Scientist: A tyrosine on a loop stands out in the site we are considering on MJ0206, an uncharacterized protein from Methanocaldococcus jannaschii. The binder is an antibody Fv, numbered sequentially along each chain.

The target is: MEFIIKAKGHKNVSATHKTTLEITKEDYLTPTGHCIIGIDADKSMTDFSEEFKEKLRNAKKIIVEIEVEGIKDTIIGEGHKDLILNHPTDMVIRKSNYICPRTLMINANKSAKDINREIVKKLKEGKELIFKIIV

The starting antibody is: VH: QVQLVQSGAEVKKPGASVKVSCKGSGYNFDDYNLHWVRQAPGQRLEWIGEIFPYDGDPKYNQKFKGRVTLTVDISASTAYMELSSLRSEDTAVYYCARLFYYDEEDDEDIWGQGTLVTVSS VL: DVVMTQSPLSLPVTPGEPASISCRSSQSLLDRYGISVLNWYLQKPGQSPQLLIYGASNLYSGVPDRFSGSGSGTDFTLKISRVEAEDVGVYYCMQLHYLPFTFGQGTKVEIK

Predicted structure:
Amino acid sequence: MEFIIKAKGHKNVSATHKTTLEITKEDYLTPTGHCIIGIDADKSMTDFSEEFKEKLRNAKKIIVEIEVEGIKDTIIGEGHKDLILNHPTDMVIRKSNYICPRTLMINANKSAKDINREIVKKLKEGKELIFKIIV
Amino acid sequence: QVQLVQSGAEVKKPGASVKVSCKGSGYNFDDYNLHWVRQAPGQRLEWIGEIFPYDGDPKYNQKFKGRVTLTVDISASTAYMELSSLRSEDTAVYYCARLFYYDEEDDEDIWGQGTLVTVSS
Amino acid sequence: DVVMTQSPLSLPVTPGEPASISCRSSQSLLDRYGISVLNWYLQKPGQSPQLLIYGASNLYSGVPDRFSGSGSGTDFTLKISRVEAEDVGVYYCMQLHYLPFTFGQGTKVEIK
Repeated sequence: MEFIIKAKGHKNVSATHKTTLEITKEDYLTPTGHCIIGIDADKSMTDFSEEFKEKLRNAKKIIVEIEVEGIKDTIIGEGHKDLILNHPTDMVIRKSNYICPRTLMINANKSAKDINREIVKKLKEGKELIFKIIV
Repeated sequence: QVQLVQSGAEVKKPGASVKVSCKGSGYNFDDYNLHWVRQAPGQRLEWIGEIFPYDGDPKYNQKFKGRVTLTVDISASTAYMELSSLRSEDTAVYYCARLFYYDEEDDEDIWGQGTLVTVSS
Repeated sequence: DVVMTQSPLSLPVTPGEPASISCRSSQSLLDRYGISVLNWYLQKPGQSPQLLIYGASNLYSGVPDRFSGSGSGTDFTLKISRVEAEDVGVYYCMQLHYLPFTFGQGTKVEIK
């Protein structure tokens, strides 16, 4: 089952956060937003069907594929029964097992710092980001 | 323990360049942004720029555009700030720092000891 | 550039008494999470700056709880409930919301 989100890069994307990665529906990014790789997302976790939320909570493996202008990177992590999945604007991939309303998945193998730096260069130019969640 | 240790004091003439080093120890050097800040005698602190060592990506205060270059040598766990075309008003103590941001993850606020750069004829 | 303005610039104090330092920014420092991205530092004589308060009101680890920060948006206050001799030095506010990051002028706290 797949869920696709389109977002934009921004000149302030740095993708330097060592434990998290985030996309948001908000339309701005400041220099201290080290985990945010995409803004102006067209969807949030409030757009997940209840079926999709249940698949995420029960998933031993969640795959996120990021794509910018044909360059792809893959992030793998886990669901958890306690995932809230209701934040109206933000979703966060975490290398840790911390759960809050923003948490999409835990125990991820990559954070913002770990994604392909060619993707980061294109995001700094404001290019479109495709964020695909596969469960 | 986490430390930032800077190179020693420098005396320079106007028009010269200076290169200040900042060696990090006790942590994974390439995982943290490193900032440079200066303080002229009796003046406020002034942010010069930052660099992320993992990819060598600098950001600069526009005030110093064209005169400052931030670089890193990851194998030596050392960052460098080079300031060119020195003027008397560049006389200051120069700091490197890991600045703490509010976020959910553990981090530390760490400053180097400072490097005095004196520009005089 | 965001201008940070501190007052007073000089603050003589008697040990055991409270102290209060004001910081105002020329632009709102509120981020998307409703947190004002403002730090308070102390620079003791002959030392590098050290962090006291982050996010306007959060006490940094290891800092005594006689220090507190308050305010939001553009107006901020650092308070010391009972000044001790070790608290002398210059206090700076710093905004980290807009590039370039900018500091206040400093407030020199000294024992009278």

Colleague: All structures and binding changes here are computed from predicted interfaces, not measured.

Scientist: What does heavy-chain Asp31Tyr + Phe52Tyr + Asp57Gly do?

Colleague: The starting antibody has no reliable placement on the target, so the old contacts are unknown. The variant is predicted to be harmless but no help. Its placement is equally uncertain, and the start remains the parent sequence.

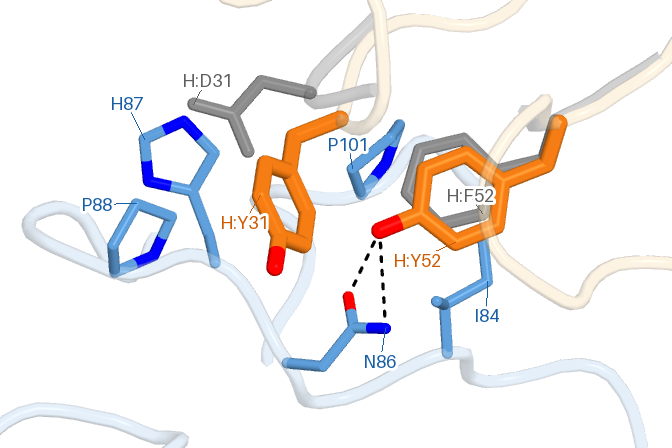
Heavy-chain Asp31Tyr + Phe52Tyr near target His87 and Pro88, with the old binder overlaid on the new pose, old side chains gray, new ones orange and target residues blue. These views use one predicted model apiece and draw its polar contacts as dashes; the text follows the consensus of the predictions, so the two can differ.

Scientist: And light-chain Arg32His + Ala56Gly + Leu99Tyr?

Colleague: Again, the old contacts are unknown. This combination is predicted to be very helpful and becomes the parent sequence. Light-chain His32 rests against target Glu26 and the loop tyrosine, Tyr28, while light-chain Tyr99 meets target Asn12 and Pro31. Light-chain Gly56 has no lasting contact. Aromatic rings often pair well with proline, which may favor Tyr99, but this variant cannot separate the three substitutions.

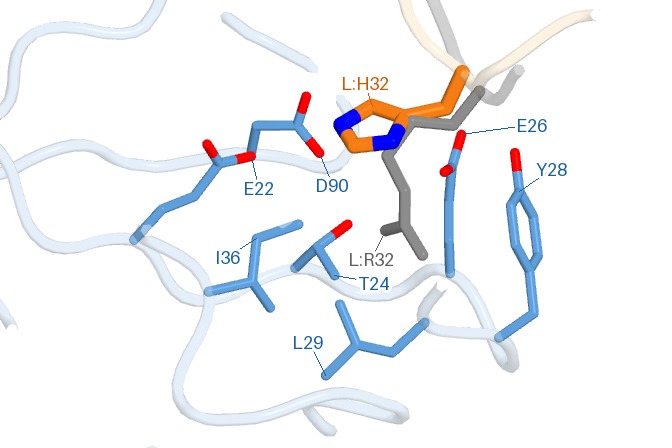
Light-chain Arg32His among target Glu22, Glu26, Tyr28 and Asp90.

Scientist: What about heavy-chain Lys59Thr, in CDR-H2?

Colleague: The lysine only grazes target Lys11 and Asn12. Replacing it is predicted to be harmless, with no gain, so the parent sequence stays. Threonine brushes target Lys124, and contacts appear elsewhere, including a hydrogen bond from heavy-chain Tyr101 to target His34. The position is probably too peripheral to matter much.

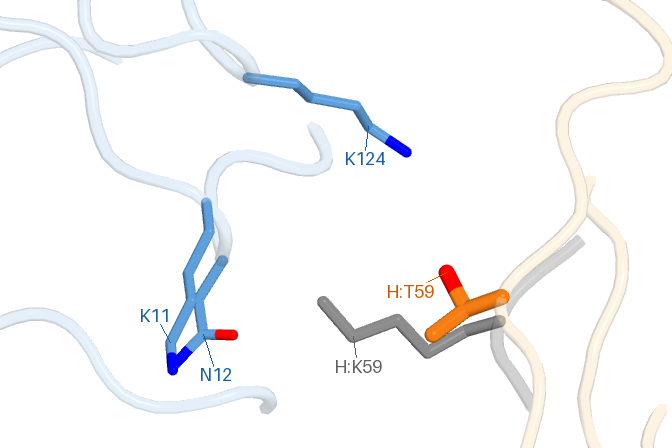
Heavy-chain Lys59Thr with target Lys11, Asn12 and Lys124.

Scientist: How does heavy-chain Tyr54Phe fare, in the same loop?

Colleague: This tyrosine lies against Lys113 and Arg117, both in helical parts of the target. The substitution is predicted to be neutral and is not kept. Phenylalanine meets the same residues, suggesting that the ring supplies the contact and the hydroxyl is dispensable.

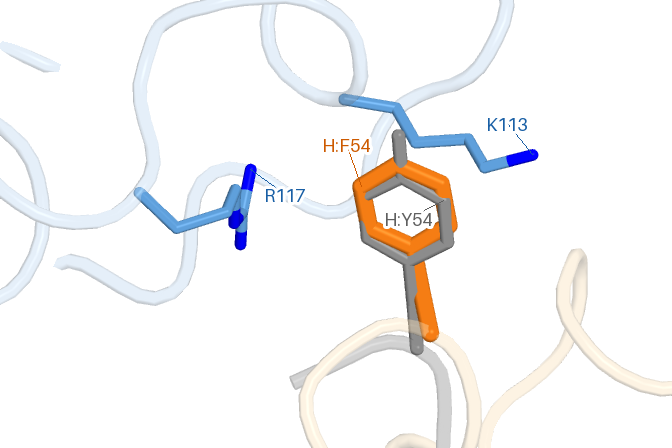
Heavy-chain Tyr54Phe beside target Lys113 and Arg117.

Scientist: What happens with heavy-chain Asp103Glu + Glu104Trp + light-chain Asn58Ser?

Colleague: Asp103, in CDR-H3, skims target His17, and the other two have no consistent contact. Together the substitutions are predicted to be harmful and are dropped. Of the new residues, only Trp104 reaches the target, just brushing His17. Light-chain His32 trades target Glu26 for Ile36, and heavy-chain Glu105 gains a hydrogen bond to target His34. These contacts do not clearly explain the decline.

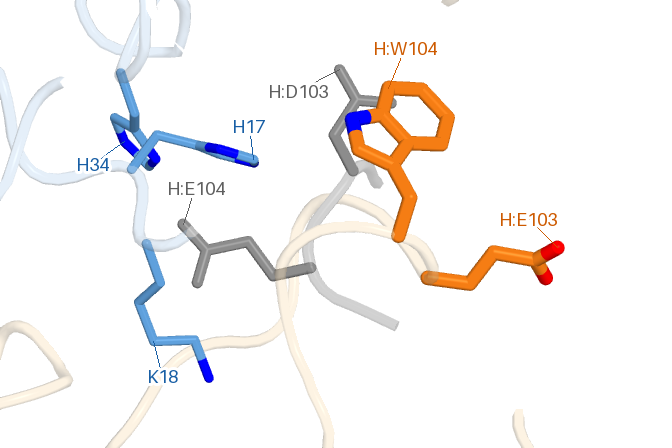
Heavy-chain Asp103Glu + Glu104Trp near target His17, Lys18 and His34.

Scientist: And heavy-chain Asp30Tyr + Asp31Gln + Asp103Lys?

Colleague: Asp30 and Asp31, in CDR-H1, both form salt bridges with target Lys113. Asp31 also leans on target Lys18, and Asp103 grazes target His17. The variant is predicted to be very harmful, so the aspartates stay. The antibody can no longer be placed reliably. Removing acids and adding a positive charge near target lysines plausibly spoils the charge match, though no single substitution can be blamed.

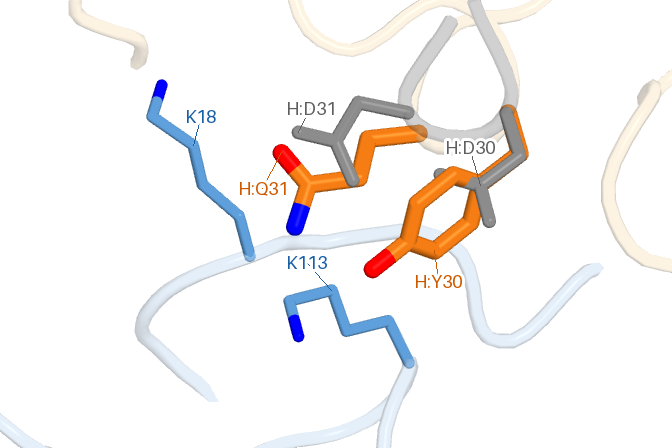
Heavy-chain Asp30Tyr + Asp31Gln with target Lys18 and Lys113.

Scientist: What about the neighboring heavy-chain Tyr32Asp?

Colleague: The ring sits against target Lys18. Exchanging it is predicted to be harmless, without improving on the parent sequence. Aspartate forms a salt bridge with Lys18, but that lysine is now also close to heavy-chain Arg98. Repulsion between those positive charges, or loss of the ring contact, may offset the attraction.

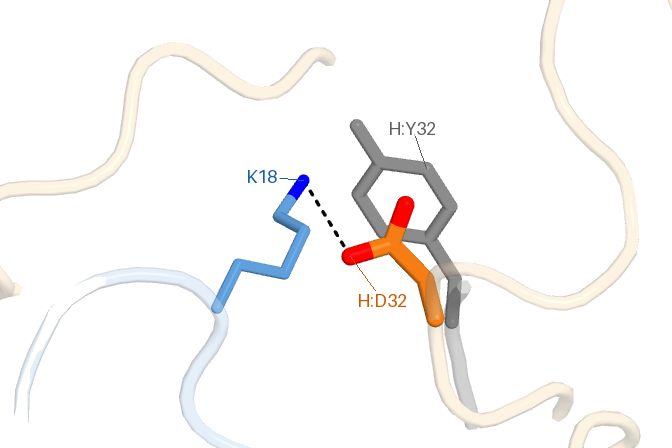
Heavy-chain Tyr32Asp beside target Lys18.

Scientist: How about light-chain Asp31Ile, in CDR-L1?

Colleague: The aspartate makes glancing contact with target Tyr28 and Thr32. The prediction is essentially unchanged, and aspartate stays. Isoleucine settles against Tyr28, as suits a hydrophobic side chain, and heavy-chain Asn33 gains a hydrogen bond to target Thr16, but these contacts apparently add little.

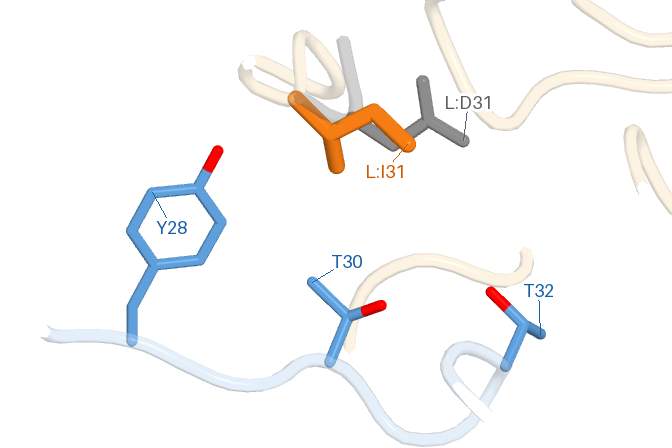
Light-chain Asp31Ile near target Tyr28, Thr30 and Thr32.

Scientist: What does light-chain His32Arg do, restoring the starting residue?

Colleague: Histidine lies against target Glu26 and Tyr28. The reversal is predicted to be slightly helpful and enters the parent sequence. Arginine forms salt bridges with target Glu22, Glu26 and Asp90, hydrogen-bonds to Thr24, and contacts Tyr28 and Ile36. Its reach and positive charge probably suit this acidic patch. The earlier large gain therefore seems to come from light-chain Ala56Gly, Leu99Tyr or both.

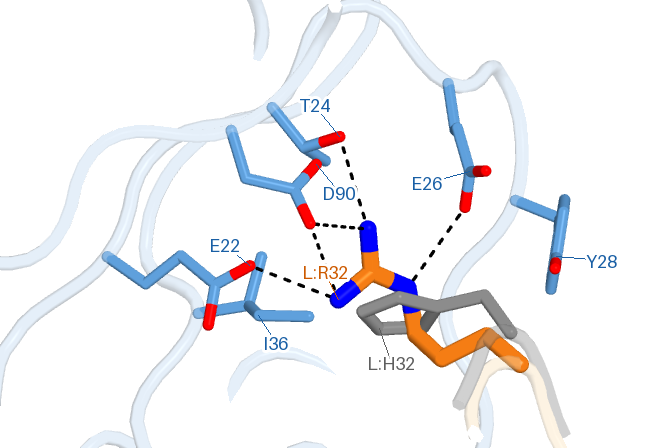
Light-chain His32Arg among target Glu22, Thr24, Glu26, Tyr28, Ile36 and Asp90.

Scientist: And heavy-chain Tyr54Phe on this new parent sequence?

Colleague: Tyrosine still rests on target Lys113 and Arg117. Once more the substitution is predicted to be harmless, and it is not adopted. Phenylalanine keeps both contacts, again suggesting that the ring is enough. Elsewhere, light-chain Arg32 loses its bonds to target Glu22 and Thr24 but gains hydrogen bonds with Tyr28.

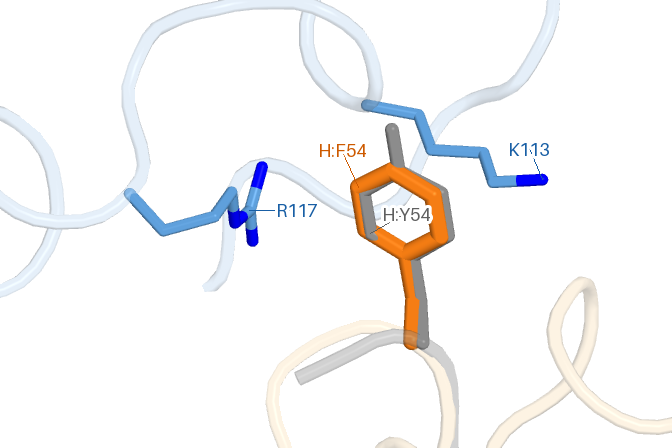
Heavy-chain Tyr54Phe with target Lys113 and Arg117.

Scientist: What comes of heavy-chain Asn33Phe + Asp103Glu + light-chain Val37Asp?

Colleague: Asn33 and Asp103 lightly touch target Thr16 and His17, respectively, and Val37 sits against target Thr32. The set is predicted to be neutral, leaving the parent sequence as it is. Phe33 contacts target Thr16 and His34, Asp37 hydrogen-bonds to target Thr32, and Glu103 has no stable partner. Heavy-chain Tyr101 loses its contact with target His34, so gains and losses may cancel.

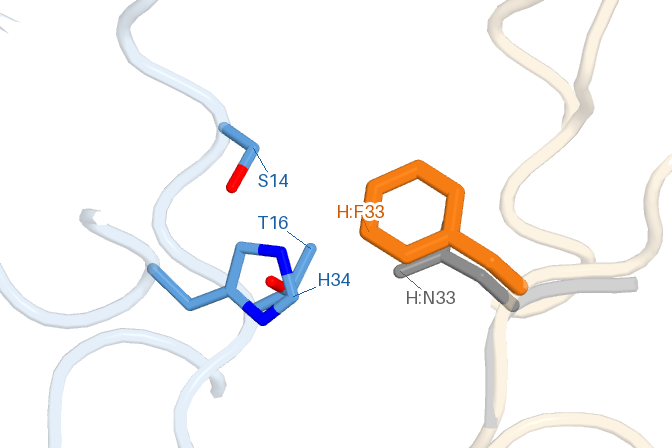
Heavy-chain Asn33Phe near target Ser14, Thr16 and His34.

Scientist: What about heavy-chain Glu105Trp, in CDR-H3?

Colleague: The glutamate has no persistent target contact. Tryptophan is predicted to be harmless but no better, and is not kept. It lies against target Thr16, His17 and His34 and hydrogen-bonds to His34. Why that extra contact brings no benefit is unclear.

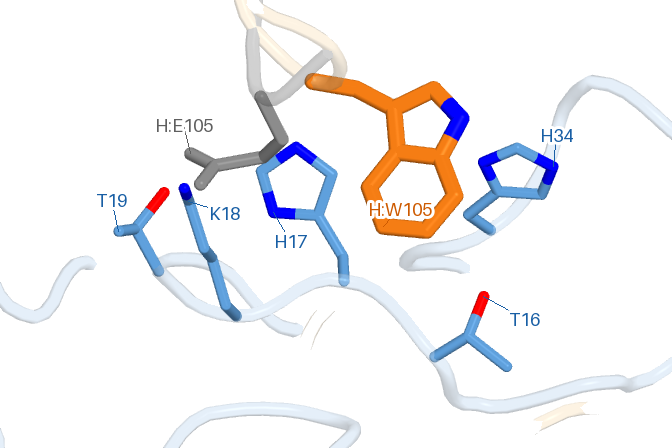
Heavy-chain Glu105Trp beside target Thr16, His17 and His34.

Scientist: How does heavy-chain Tyr32Gln + light-chain Asp31Gln + Leu96Ser fare?

Colleague: Tyr32 rests on target Lys18. Light-chain Asp31 and Leu96 just reach target Thr32, and Leu96 also grazes target Pro31. This variant is predicted to be very harmful and is discarded. No dependable pose remains. The first two positions each tolerate a different substitution alone, which casts suspicion on Leu96Ser, perhaps through lost support for CDR-L3. The glutamines or the combination could also be responsible.

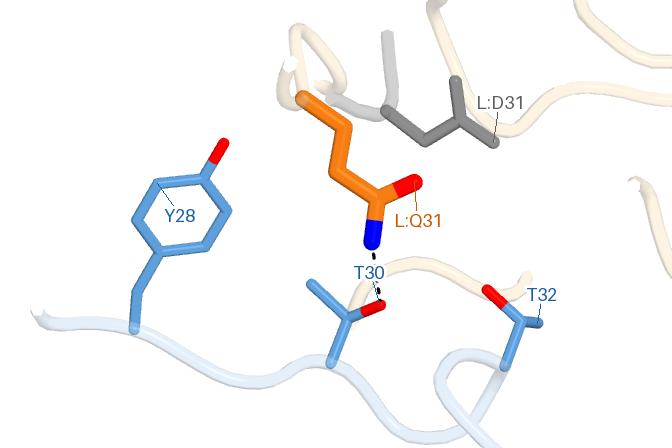
Light-chain Asp31Gln with target Tyr28, Thr30 and Thr32.

Scientist: And light-chain His97Asn, in CDR-L3?

Colleague: Histidine sits against target Thr30. Asparagine is predicted to be helpful and joins the parent sequence. It touches the same threonine, so the contacts do not explain the gain. A smaller polar side chain may simply fit beside this target loop more easily.

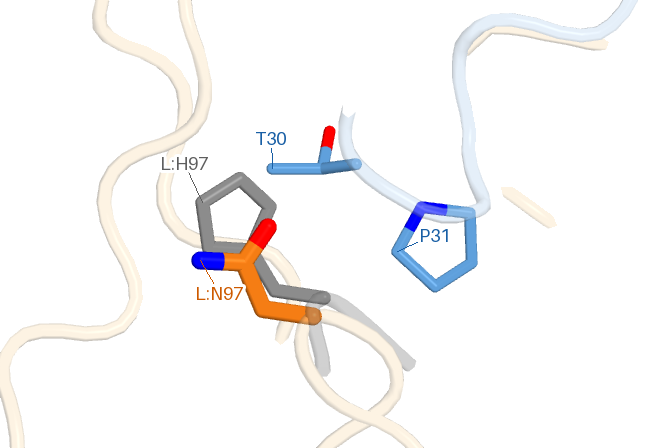
Light-chain His97Asn beside target Thr30 and Pro31.

Scientist: What does heavy-chain Asp55Trp do, in CDR-H2?

Colleague: The aspartate lies against target Arg117 and forms a salt bridge with it. Replacing it is predicted to be very harmful, so it stays. Tryptophan contacts target Ile115, Arg117 and Val120 and hydrogen-bonds to the Lys113 backbone. However, heavy-chain Asp30 loses its salt bridge to Lys113, and heavy-chain Tyr54 loses both its contacts. New salt bridges, including heavy-chain Asp57 to target Arg117, do not compensate. The bulky, uncharged ring probably displaces a well-matched arrangement.

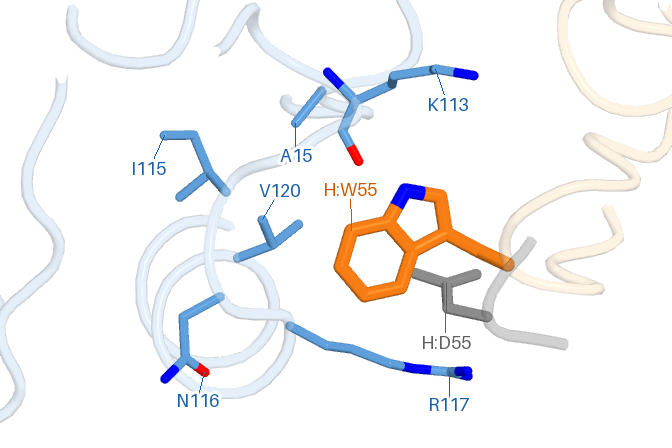
Heavy-chain Asp55Trp among target Lys113, Ile115, Arg117 and Val120.

Scientist: Which design comes out best overall?

Colleague: The one with light-chain Ala56Gly + His97Asn + Leu99Tyr and the original heavy chain. It is predicted to be far better than the start, with moderate confidence in its interface.

Its sequence is: VH: QVQLVQSGAEVKKPGASVKVSCKGSGYNFDDYNLHWVRQAPGQRLEWIGEIFPYDGDPKYNQKFKGRVTLTVDISASTAYMELSSLRSEDTAVYYCARLFYYDEEDDEDIWGQGTLVTVSS VL: DVVMTQSPLSLPVTPGEPASISCRSSQSLLDRYGISVLNWYLQKPGQSPQLLIYGGSNLYSGVPDRFSGSGSGTDFTLKISRVEAEDVGVYYCMQLNYYPFTFGQGTKVEIK

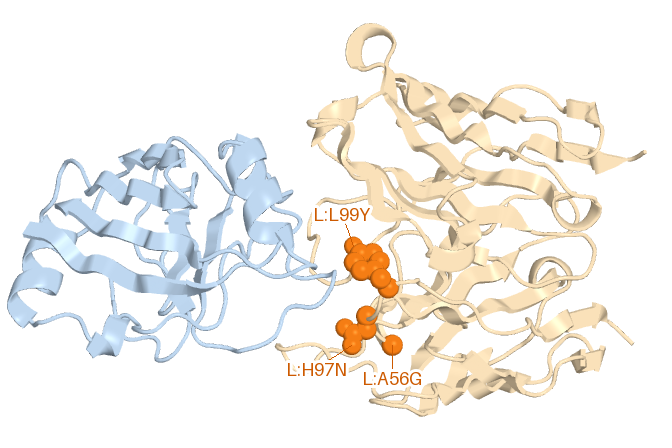
The whole final complex, with the target pale blue, the binder pale orange and side chains that differ from the start as orange spheres.

Scientist: So what does this target want from a binder?

Colleague: The predictions favor matching two oppositely charged patches. On the basic patch, heavy-chain Asp30 and Asp31 pair with target Lys113, heavy-chain Asp55 with target Arg117, and heavy-chain Asp57 with target Lys124. Rings at heavy-chain 52 and 54 lie alongside, and either tyrosine or phenylalanine serves at 54. At the acidic patch around target Glu22 and Asp90, light-chain 32 slightly prefers arginine to histidine.

Along the target loop from Thr30 to His34, the favored design places a small polar residue, light-chain Asn97, by Thr30. Aromatic light-chain Tyr99 and Phe101 meet target Pro31, while light-chain Val37 and heavy-chain Tyr101 cover target Thr32. Light-chain Gly56 and Tyr99 are best kept together, since their effects are never separated.

The predictions argue against stripping the heavy-chain acids that face the basic patch, putting tryptophan at heavy-chain 55, or assuming that lightly contacting residues can safely change together. Extra contacts alone often bring no predicted gain, so preserving the charge pairs comes first.